# Nanobody mutations at the surface of a spirochaete holo-[acyl-carrier-protein] synthase

An isoleucine on a strand of the target sat at the centre of the binding site, met by side chains from both CDR1 and CDR3 of a nanobody (VHH). The target was holo-[acyl-carrier-protein] synthase from Spirochaetia. All structures and binding effects described here were computed rather than measured, and may be mistaken.

Target sequence: MIYGIGVDIVDIERMNDSHMTPFVINRLFHPVEIENIPQQGKEAYLASRFAAKEAFVKALHTGFRKIAPRDICVVNDELGRPHYIFSDNVKDLLPKNLTSIHLSISHEKHIAIAYTVIEASM

Starting nanobody sequence: QVQLVETGGGLVQAGGSLRLSCATSGFGSSILMMGWYRQAPGKERELVASITSRGSTIYADSVKGRFTISRDNAKNTISLEMNSLKPDDTAVYYCNIITPRDPLGDNWGQGTQVTVSS

This is the structural model for those sequences.
Amino acid sequence: MIYGIGVDIVDIERMNDSHMTPFVINRLFHPVEIENIPQQGKEAYLASRFAAKEAFVKALHTGFRKIAPRDICVVNDELGRPHYIFSDNVKDLLPKNLTSIHLSISHEKHIAIAYTVIEASM
Amino acid sequence: QVQLVETGGGLVQAGGSLRLSCATSGFGSSILMMGWYRQAPGKERELVASITSRGSTIYADSVKGRFTISRDNAKNTISLEMNSLKPDDTAVYYCNIITPRDPLGDNWGQGTQVTVSS
């Protein structure tokens, strides 16, 4: 059963160097995400990760009031598929009957989009 | 069920070396991230090192240059090579894995004691 759905769109230009100082990056992104910033396509990478964090908190119905963006980490598996990893403080905000969390990310030249589905059992 | 078994702890003199190993089993999906944590008496558990499925590593500042995390996917093991050990490294060391079905990484092993004498 679907607990929540979240979609977010991020303008890739928002992730340029004038907005994404080292201080801002450390506040918004998990250390694993920062370590994996690519040499090419940094702005699209950051935009896709930030879109995924926004989509998650929309699907959870919380926003970032109780969760910092850096508490939500996006990693790729061996097949290149994106997945969430959460810091411990997210645990209390997840539904107790959680069964699955799904994430899909796409981007083009100017935008990144992320789509999240949270499933829980009755 | 996920099972995590840590080995390789012990008593060692300062400046010495140890190699910790973690055998993993019982997970039904790929591993996203693997990590070593430690907990000293009276302190909270802290990250020591982590490695993602794609090989990216993070180290705590206190262990950079002295510790090396590695994984062997064929054997389903995670290792922590600890060199130049200091008394402050004394703790129980735990391994942990994160999978798509457990994005919080709520499964922990029993830990292995590392004691560094001065």

Numbering ran sequentially along each chain and followed no antibody scheme. Every mutation was in the nanobody. Each candidate was made from and compared with the baseline, the best design up to that point, and its mutations were discarded unless it became the new baseline.

## Loop contacts along the target's strands

The first candidate changed S to Q at position 53 in CDR2, where serine hydrogen-bonded to the backbone of target N76 and rested against E78. Binding was evaluated for this mutation, which was predicted to hurt it. No reliable bound arrangement emerged. Glutamine may have been too long for a position so close to the target backbone.

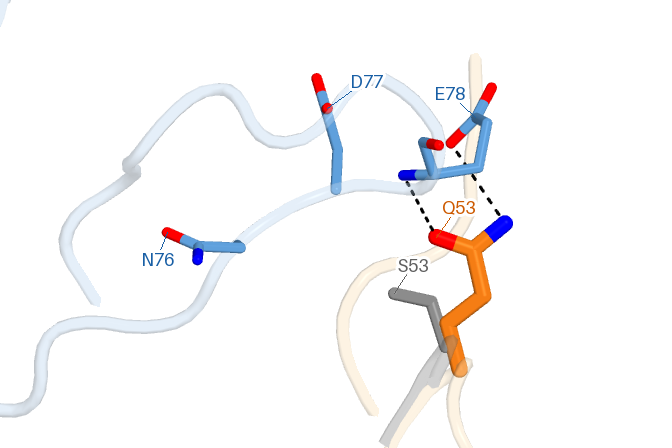
S to Q at position 53 near target N76, D77 and E78, with the old side chain in gray, the new one in orange and target residues in blue. Each close-up shows one of several predicted models, with close polar atoms joined by dashes; the text goes by what most predictions agree on, which may be fewer bonds.

The next candidate combined L to R at position 32, S to N at 53 and T to R at 57. In CDR1, L32 lay against target V75, D77, H83 and I85. In CDR2, S53 held its bond to target N76, and T57 grazed target E35. According to the structural model, the combination greatly decreased binding and left the nanobody's placement uncertain. A charge in place of the nonpolar L32 was a plausible cause, although the mutations could not be separated.

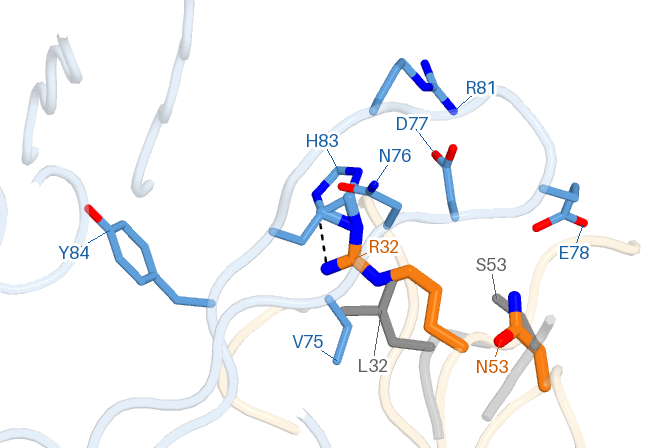
L to R at position 32 and S to N at 53, with target V75 to E78, R81, H83 and Y84.

L to E at position 104 altered a CDR3 residue that contacted target F86, K91 and L94. When assessed against the target, the variant was predicted to bind far less strongly than the baseline. It had no dependable pose. Despite the nearby lysine, a carboxylate probably suited the hydrophobic F86 and L94 poorly.

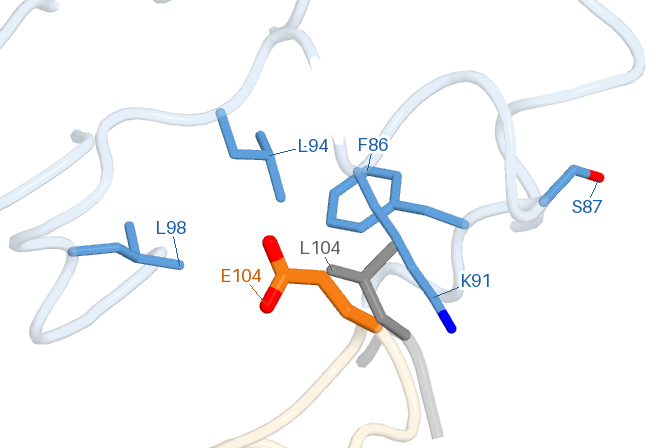
L to E at position 104, with target F86, K91, L94 and L98.

R to M at position 54 replaced a CDR2 arginine that leaned on target N76. The mutation hurt predicted binding, and no clear complex was obtained. The lost positive charge may have complemented the acidic target residues D77 and E78.

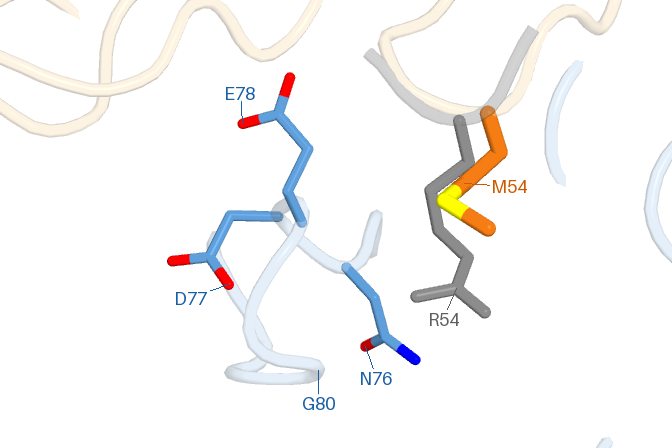
R to M at position 54, with target N76, D77, E78 and G80.

L to D at position 32 exchanged the leucine that spanned target V75, D77, H83 and I85. In the model, this sharply decreased binding, with no settled docking position. Aspartate would have withdrawn nonpolar surface from target V75 and I85 while bringing a like charge toward D77.

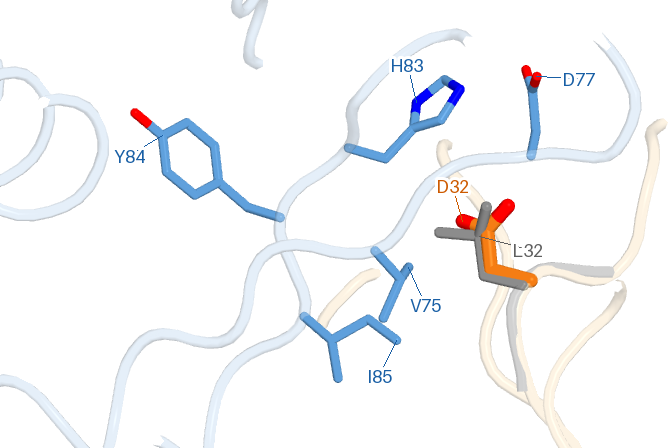
L to D at position 32, with the variant laid onto the earlier design's pose beside target V75, D77, H83 and I85.

P to Q at position 100 changed a CDR3 proline that sat against target H83. The variant was expected to bind less strongly than the baseline, and its contacts could not be assigned. Proline may have served both as a compact partner for the histidine and as a restraint on the loop.

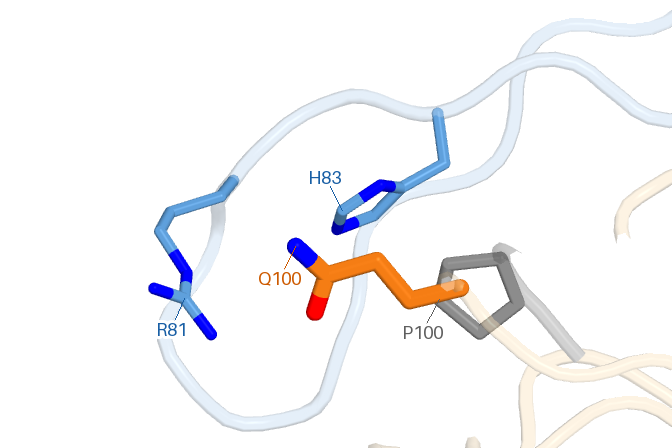
P to Q at position 100, with target R81 and H83.

## The target's F86 patch and D77 region

L to I at position 104 substituted an isomer for the leucine touching target F86, K91 and L94. Evaluation predicted that it helped binding, and the candidate became the baseline. Isoleucine met the same target residues, so the contacts alone did not explain the gain. Its branching nearer the backbone may have fitted the patch differently.

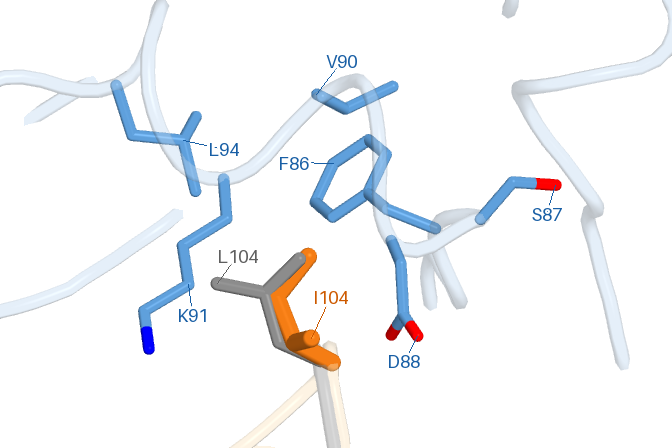
L to I at position 104, with target F86, V90, K91 and L94.

S to A at position 53 removed the hydroxyl of a serine that, in this baseline, only brushed target N76, D77 and E78. According to the model, the mutation increased binding, and it was carried forward alongside I104. Alanine settled against target D77. A methyl group probably fitted this close approach without needing a hydrogen-bond partner.

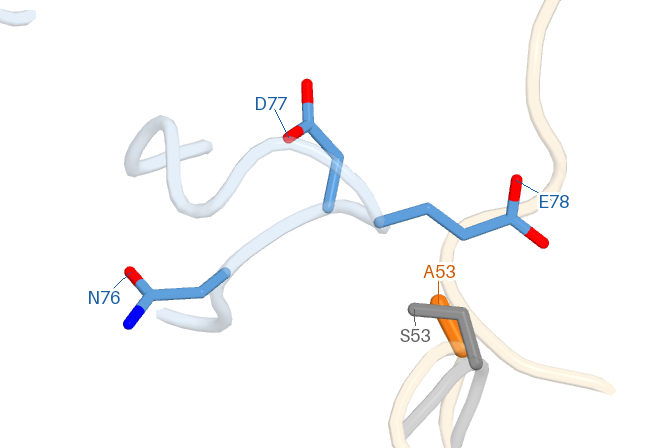
S to A at position 53, with target N76, D77 and E78.

Another candidate carried M to L at position 33, T to S at 52 and I to V at 104. In CDR1, M33 contacted target V32 and I85, while T52 in CDR2 skimmed target V32. I104 now lay against target F86, V90, K91 and L94. The variant was predicted to bind less strongly than the baseline. L33 kept the methionine's partners, S52 made no persistent contact, and V104 lost target V90 and L94. Valine's shorter reach was a likely, though unisolated, contributor.

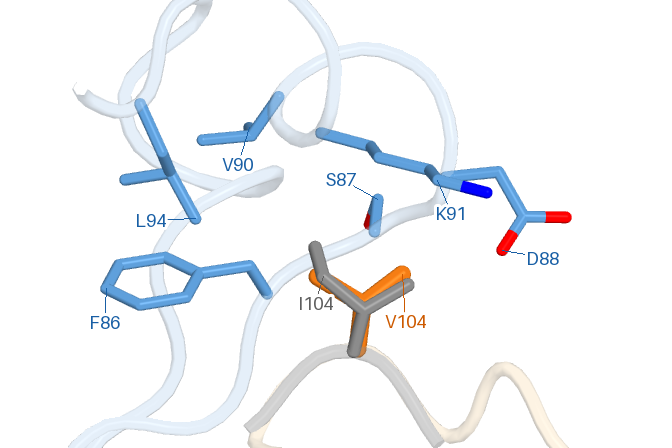
I to V at position 104, with target F86, V90, K91 and L94.

M to A at position 33 was paired with A to S at 53 and I to L at 104. M33 had touched target V32 and I85, A53 target D77, and I104 the target's F86 patch. Together the mutations severely hurt computed binding and gave no trustworthy pose. The candidate undid both earlier gains and also shortened a hydrophobic contact residue, so the cost of A33 itself remained unknown.

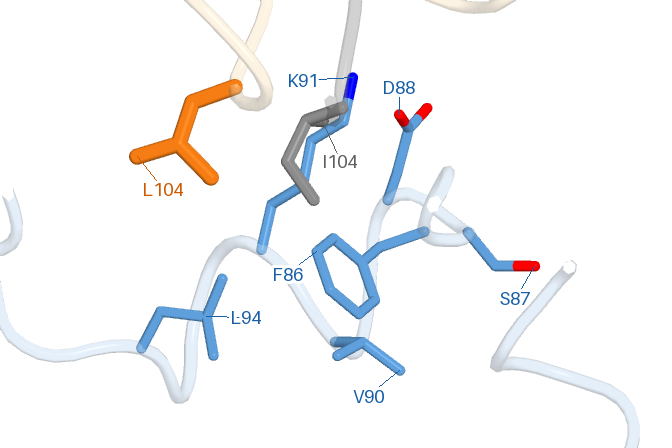
I to L at position 104, with target F86, V90, K91 and L94.

L to V at position 32 shortened the side chain resting on target V75, D77, H83 and I85. The model indicated a large decrease in binding, with no well-defined complex. Because valine is also nonpolar, the position appeared to need leucine's length or shape as well as its hydrophobicity.

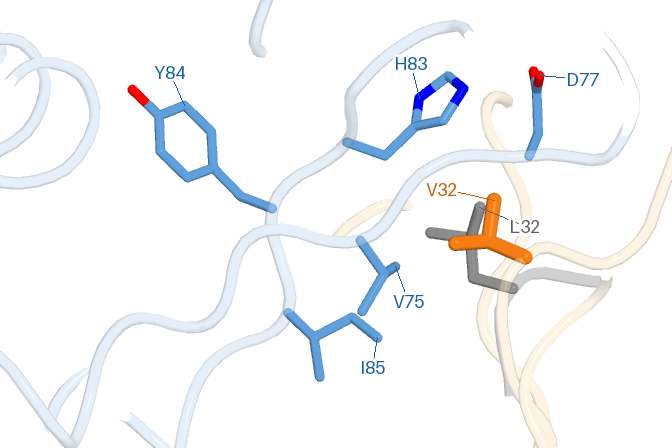
L to V at position 32, with target V75, D77, H83 and I85.

I to G at position 104 removed the side chain covering target F86, V90, K91 and L94. The variant was predicted to bind much more weakly than the baseline. Glycine made only a backbone hydrogen bond to target K91, which apparently could not replace the hydrophobic packing.

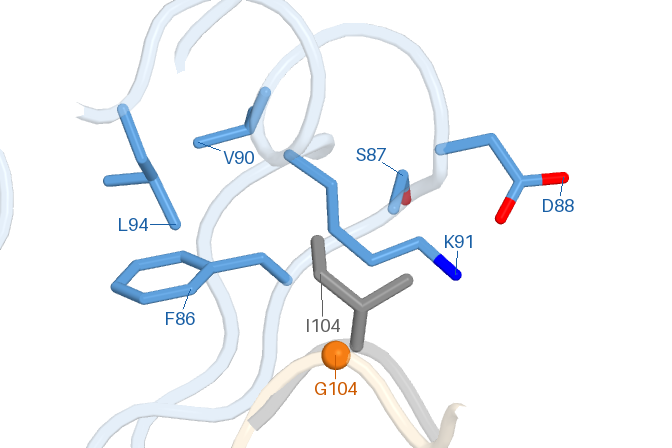
I to G at position 104, with target F86, V90, K91 and L94.

## Target I85 and the CDR2 margin

M to L at position 33 was next combined with I to M at 98 and D to S at 106, both in CDR3. M33 contacted target V32 and I85, I98 also touched target I85, and D106 formed a salt bridge with target K91. The combination helped predicted binding, and all three mutations entered the baseline. L33 and M98 both lay on target I85, and nanobody P103 gained contact with it. L33 no longer reached target V32, S106 had no stable partner, and nanobody R54 lost a hydrogen bond to the backbone of target D77. Better packing around I85 may have outweighed these losses, but this comparison credited no single mutation.

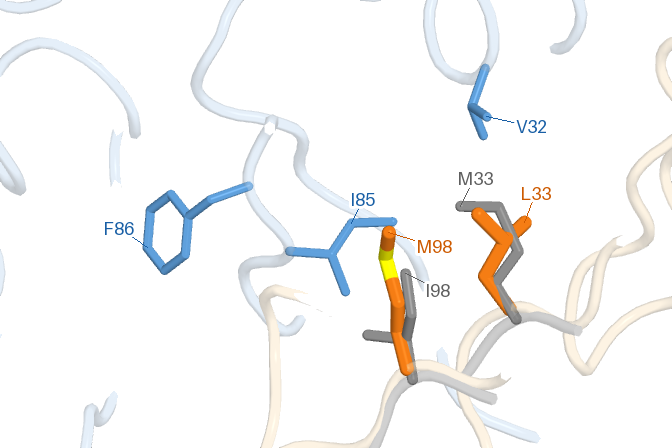
M to L at position 33 and I to M at 98, with target V32, I85 and F86.

A to G at position 53 deleted the methyl group that met target D77. According to the model, binding was essentially unaffected, and alanine was retained. Glycine only grazed target E78. Nanobody R71 gained a salt bridge with E78, while nanobody I104 lost target L94, changes that may have offset each other. Small size seemed to matter more here than the methyl contact.

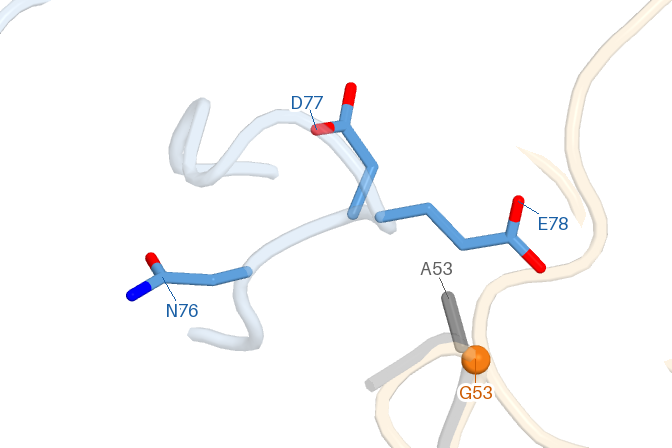
A to G at position 53, with target N76, D77 and E78.

M to I at position 98 reverted only the methionine lying on target I85. The variant was predicted to bind less strongly than the baseline. Isoleucine still touched I85, but nanobody P103 no longer did. This supported a contribution from M98 itself, whose flexible, unbranched chain may have let CDR3 close around I85.

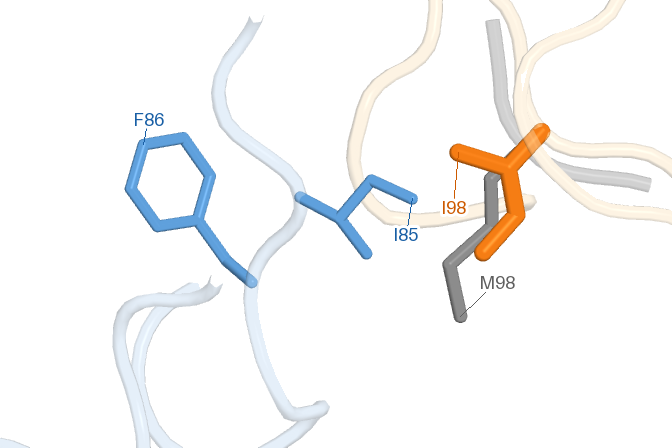
M to I at position 98, with target I85 and F86.

## The flanks of the site

One candidate joined T to N at position 57, I to H at 58 and P to F at 103. In CDR2, T57 brushed target E35, and I58 lay on the helical target residues P31, V32 and E35. In CDR3, P103 touched target I85 and F86 and shared a backbone hydrogen bond with F86. Evaluation predicted that the set greatly hurt binding. N57 remained marginal, and H58 kept only target P31. F103 preserved proline's interactions and added target L94, L98 and I101, while nanobody I104 lost L94. Poorer helix packing or the loss of proline's rigidity may have outweighed the added contacts.

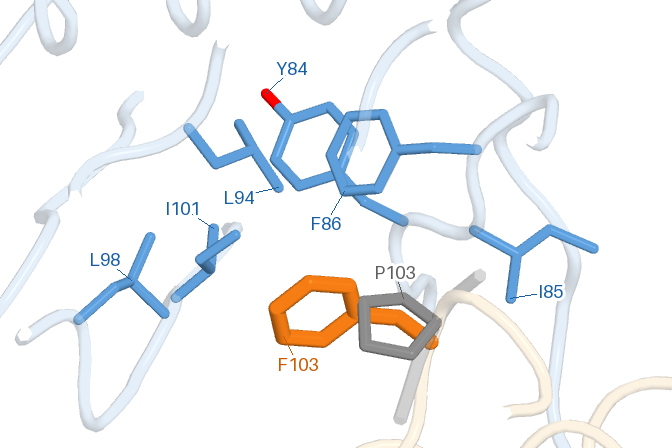
P to F at position 103, with target I85, F86, L94, L98 and I101.

L to S at position 32 was tested with R to Q at 54 and P to V at 103. L32 contacted target V75, D77, H83 and I85, R54 skimmed target N76 through G80, and P103 met target I85 and F86. In the model, binding decreased greatly and no credible pose remained. Losing L32 could have sufficed, given the single mutations there, but the other changes may have contributed.

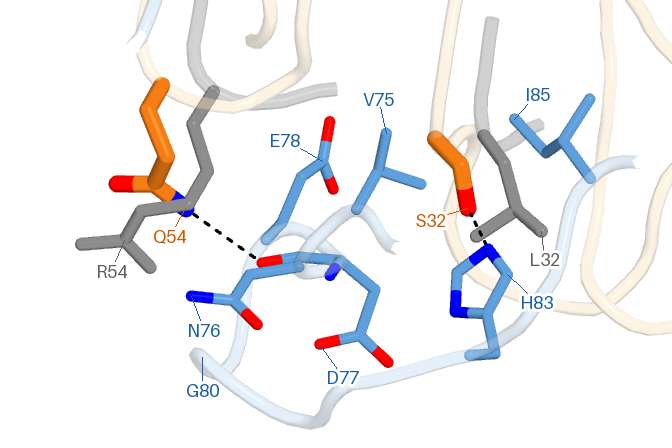
L to S at position 32 and R to Q at 54, with target V75 to E78, H83 and I85.

I to L at position 104 restored the starting residue where isoleucine touched target F86, K91 and L94. The variant was predicted to bind about as strongly as the baseline, which kept I104. Leucine had the same partners, and nanobody R71 gained a salt bridge with target E78. Isoleucine's earlier advantage thus seemed to depend on the surrounding sequence.

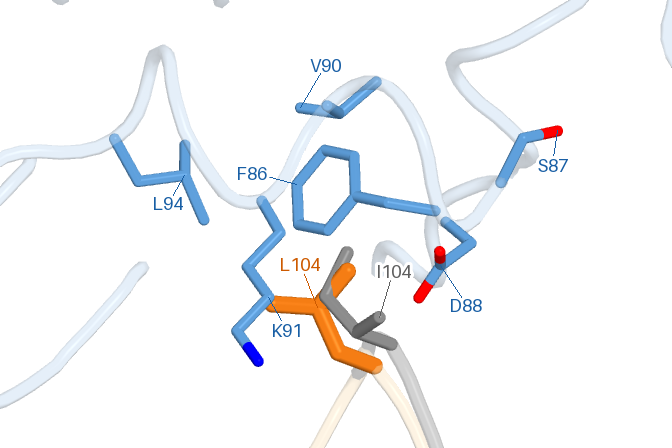
I to L at position 104, with target F86, V90, K91 and L94.

A to T at position 53 accompanied R to N at 54 and I to F at 104. A53 rested on target D77, R54 lightly touched target N76 through G80, and I104 contacted target F86, K91 and L94. The combination hurt predicted binding. T53 hydrogen-bonded to the backbone of target N76, N54 to target N36, and nanobody S106 to target K91, while F104 added target V90. These gains did not explain the decline, which may have reflected added bulk or the lost arginine charge.

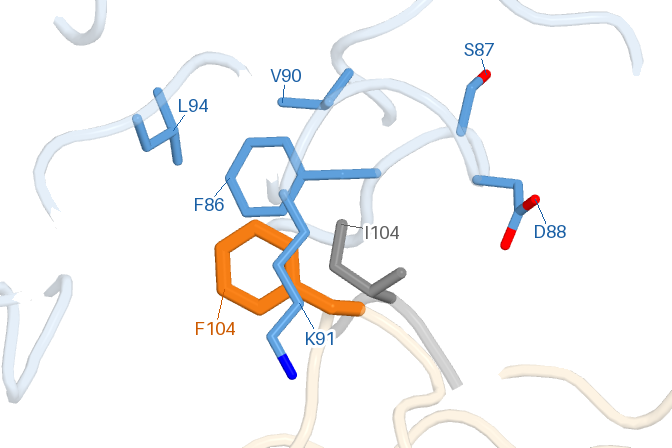
I to F at position 104, with target F86, V90, K91 and L94.

## The complete interface

The best design overall carried L33, A53, M98, I104 and S106. It was predicted to bind far better than the starting nanobody, with a confidently modelled interface.

Final nanobody sequence: QVQLVETGGGLVQAGGSLRLSCATSGFGSSILLMGWYRQAPGKERELVASITARGSTIYADSVKGRFTISRDNAKNTISLEMNSLKPDDTAVYYCNIMTPRDPIGSNWGQGTQVTVSS

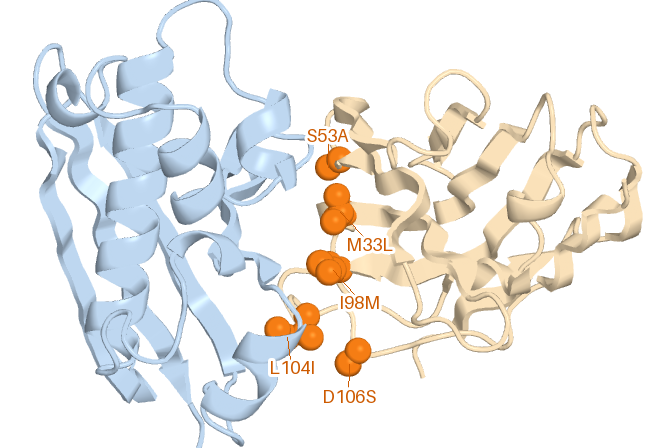
The whole final complex, with the target in pale blue, the nanobody in pale orange and side chains differing from the start as orange spheres.

The predictions favored hydrophobic coverage of target I85 and its neighbors. Nanobody L32 spanned target V75, D77, H83 and I85, and even valine was a poor substitute. L33, M98 and P103 of the nanobody also surrounded I85, with methionine preferred to isoleucine at 98 and P103 bonding to the backbone of target F86. The patch formed by target F86, K91 and L94 favored isoleucine or leucine at nanobody position 104.

At the margins, the predictions favored alanine or glycine at nanobody position 53, arginine over methionine at 54, and proline over glutamine at 100, against target H83. The final design also kept I58 on the target helix bearing P31, V32 and E35, with hydrogen bonds from nanobody S56 to target N36 and from framework N73 to target E78. None of these three was mutated alone. The salt bridge from nanobody position 106 to target K91 appeared dispensable. The changes to avoid were acidic or shortened side chains at nanobody positions 32 and 104 and a long side chain at 53, and additional contacts alone did not ensure better predicted binding.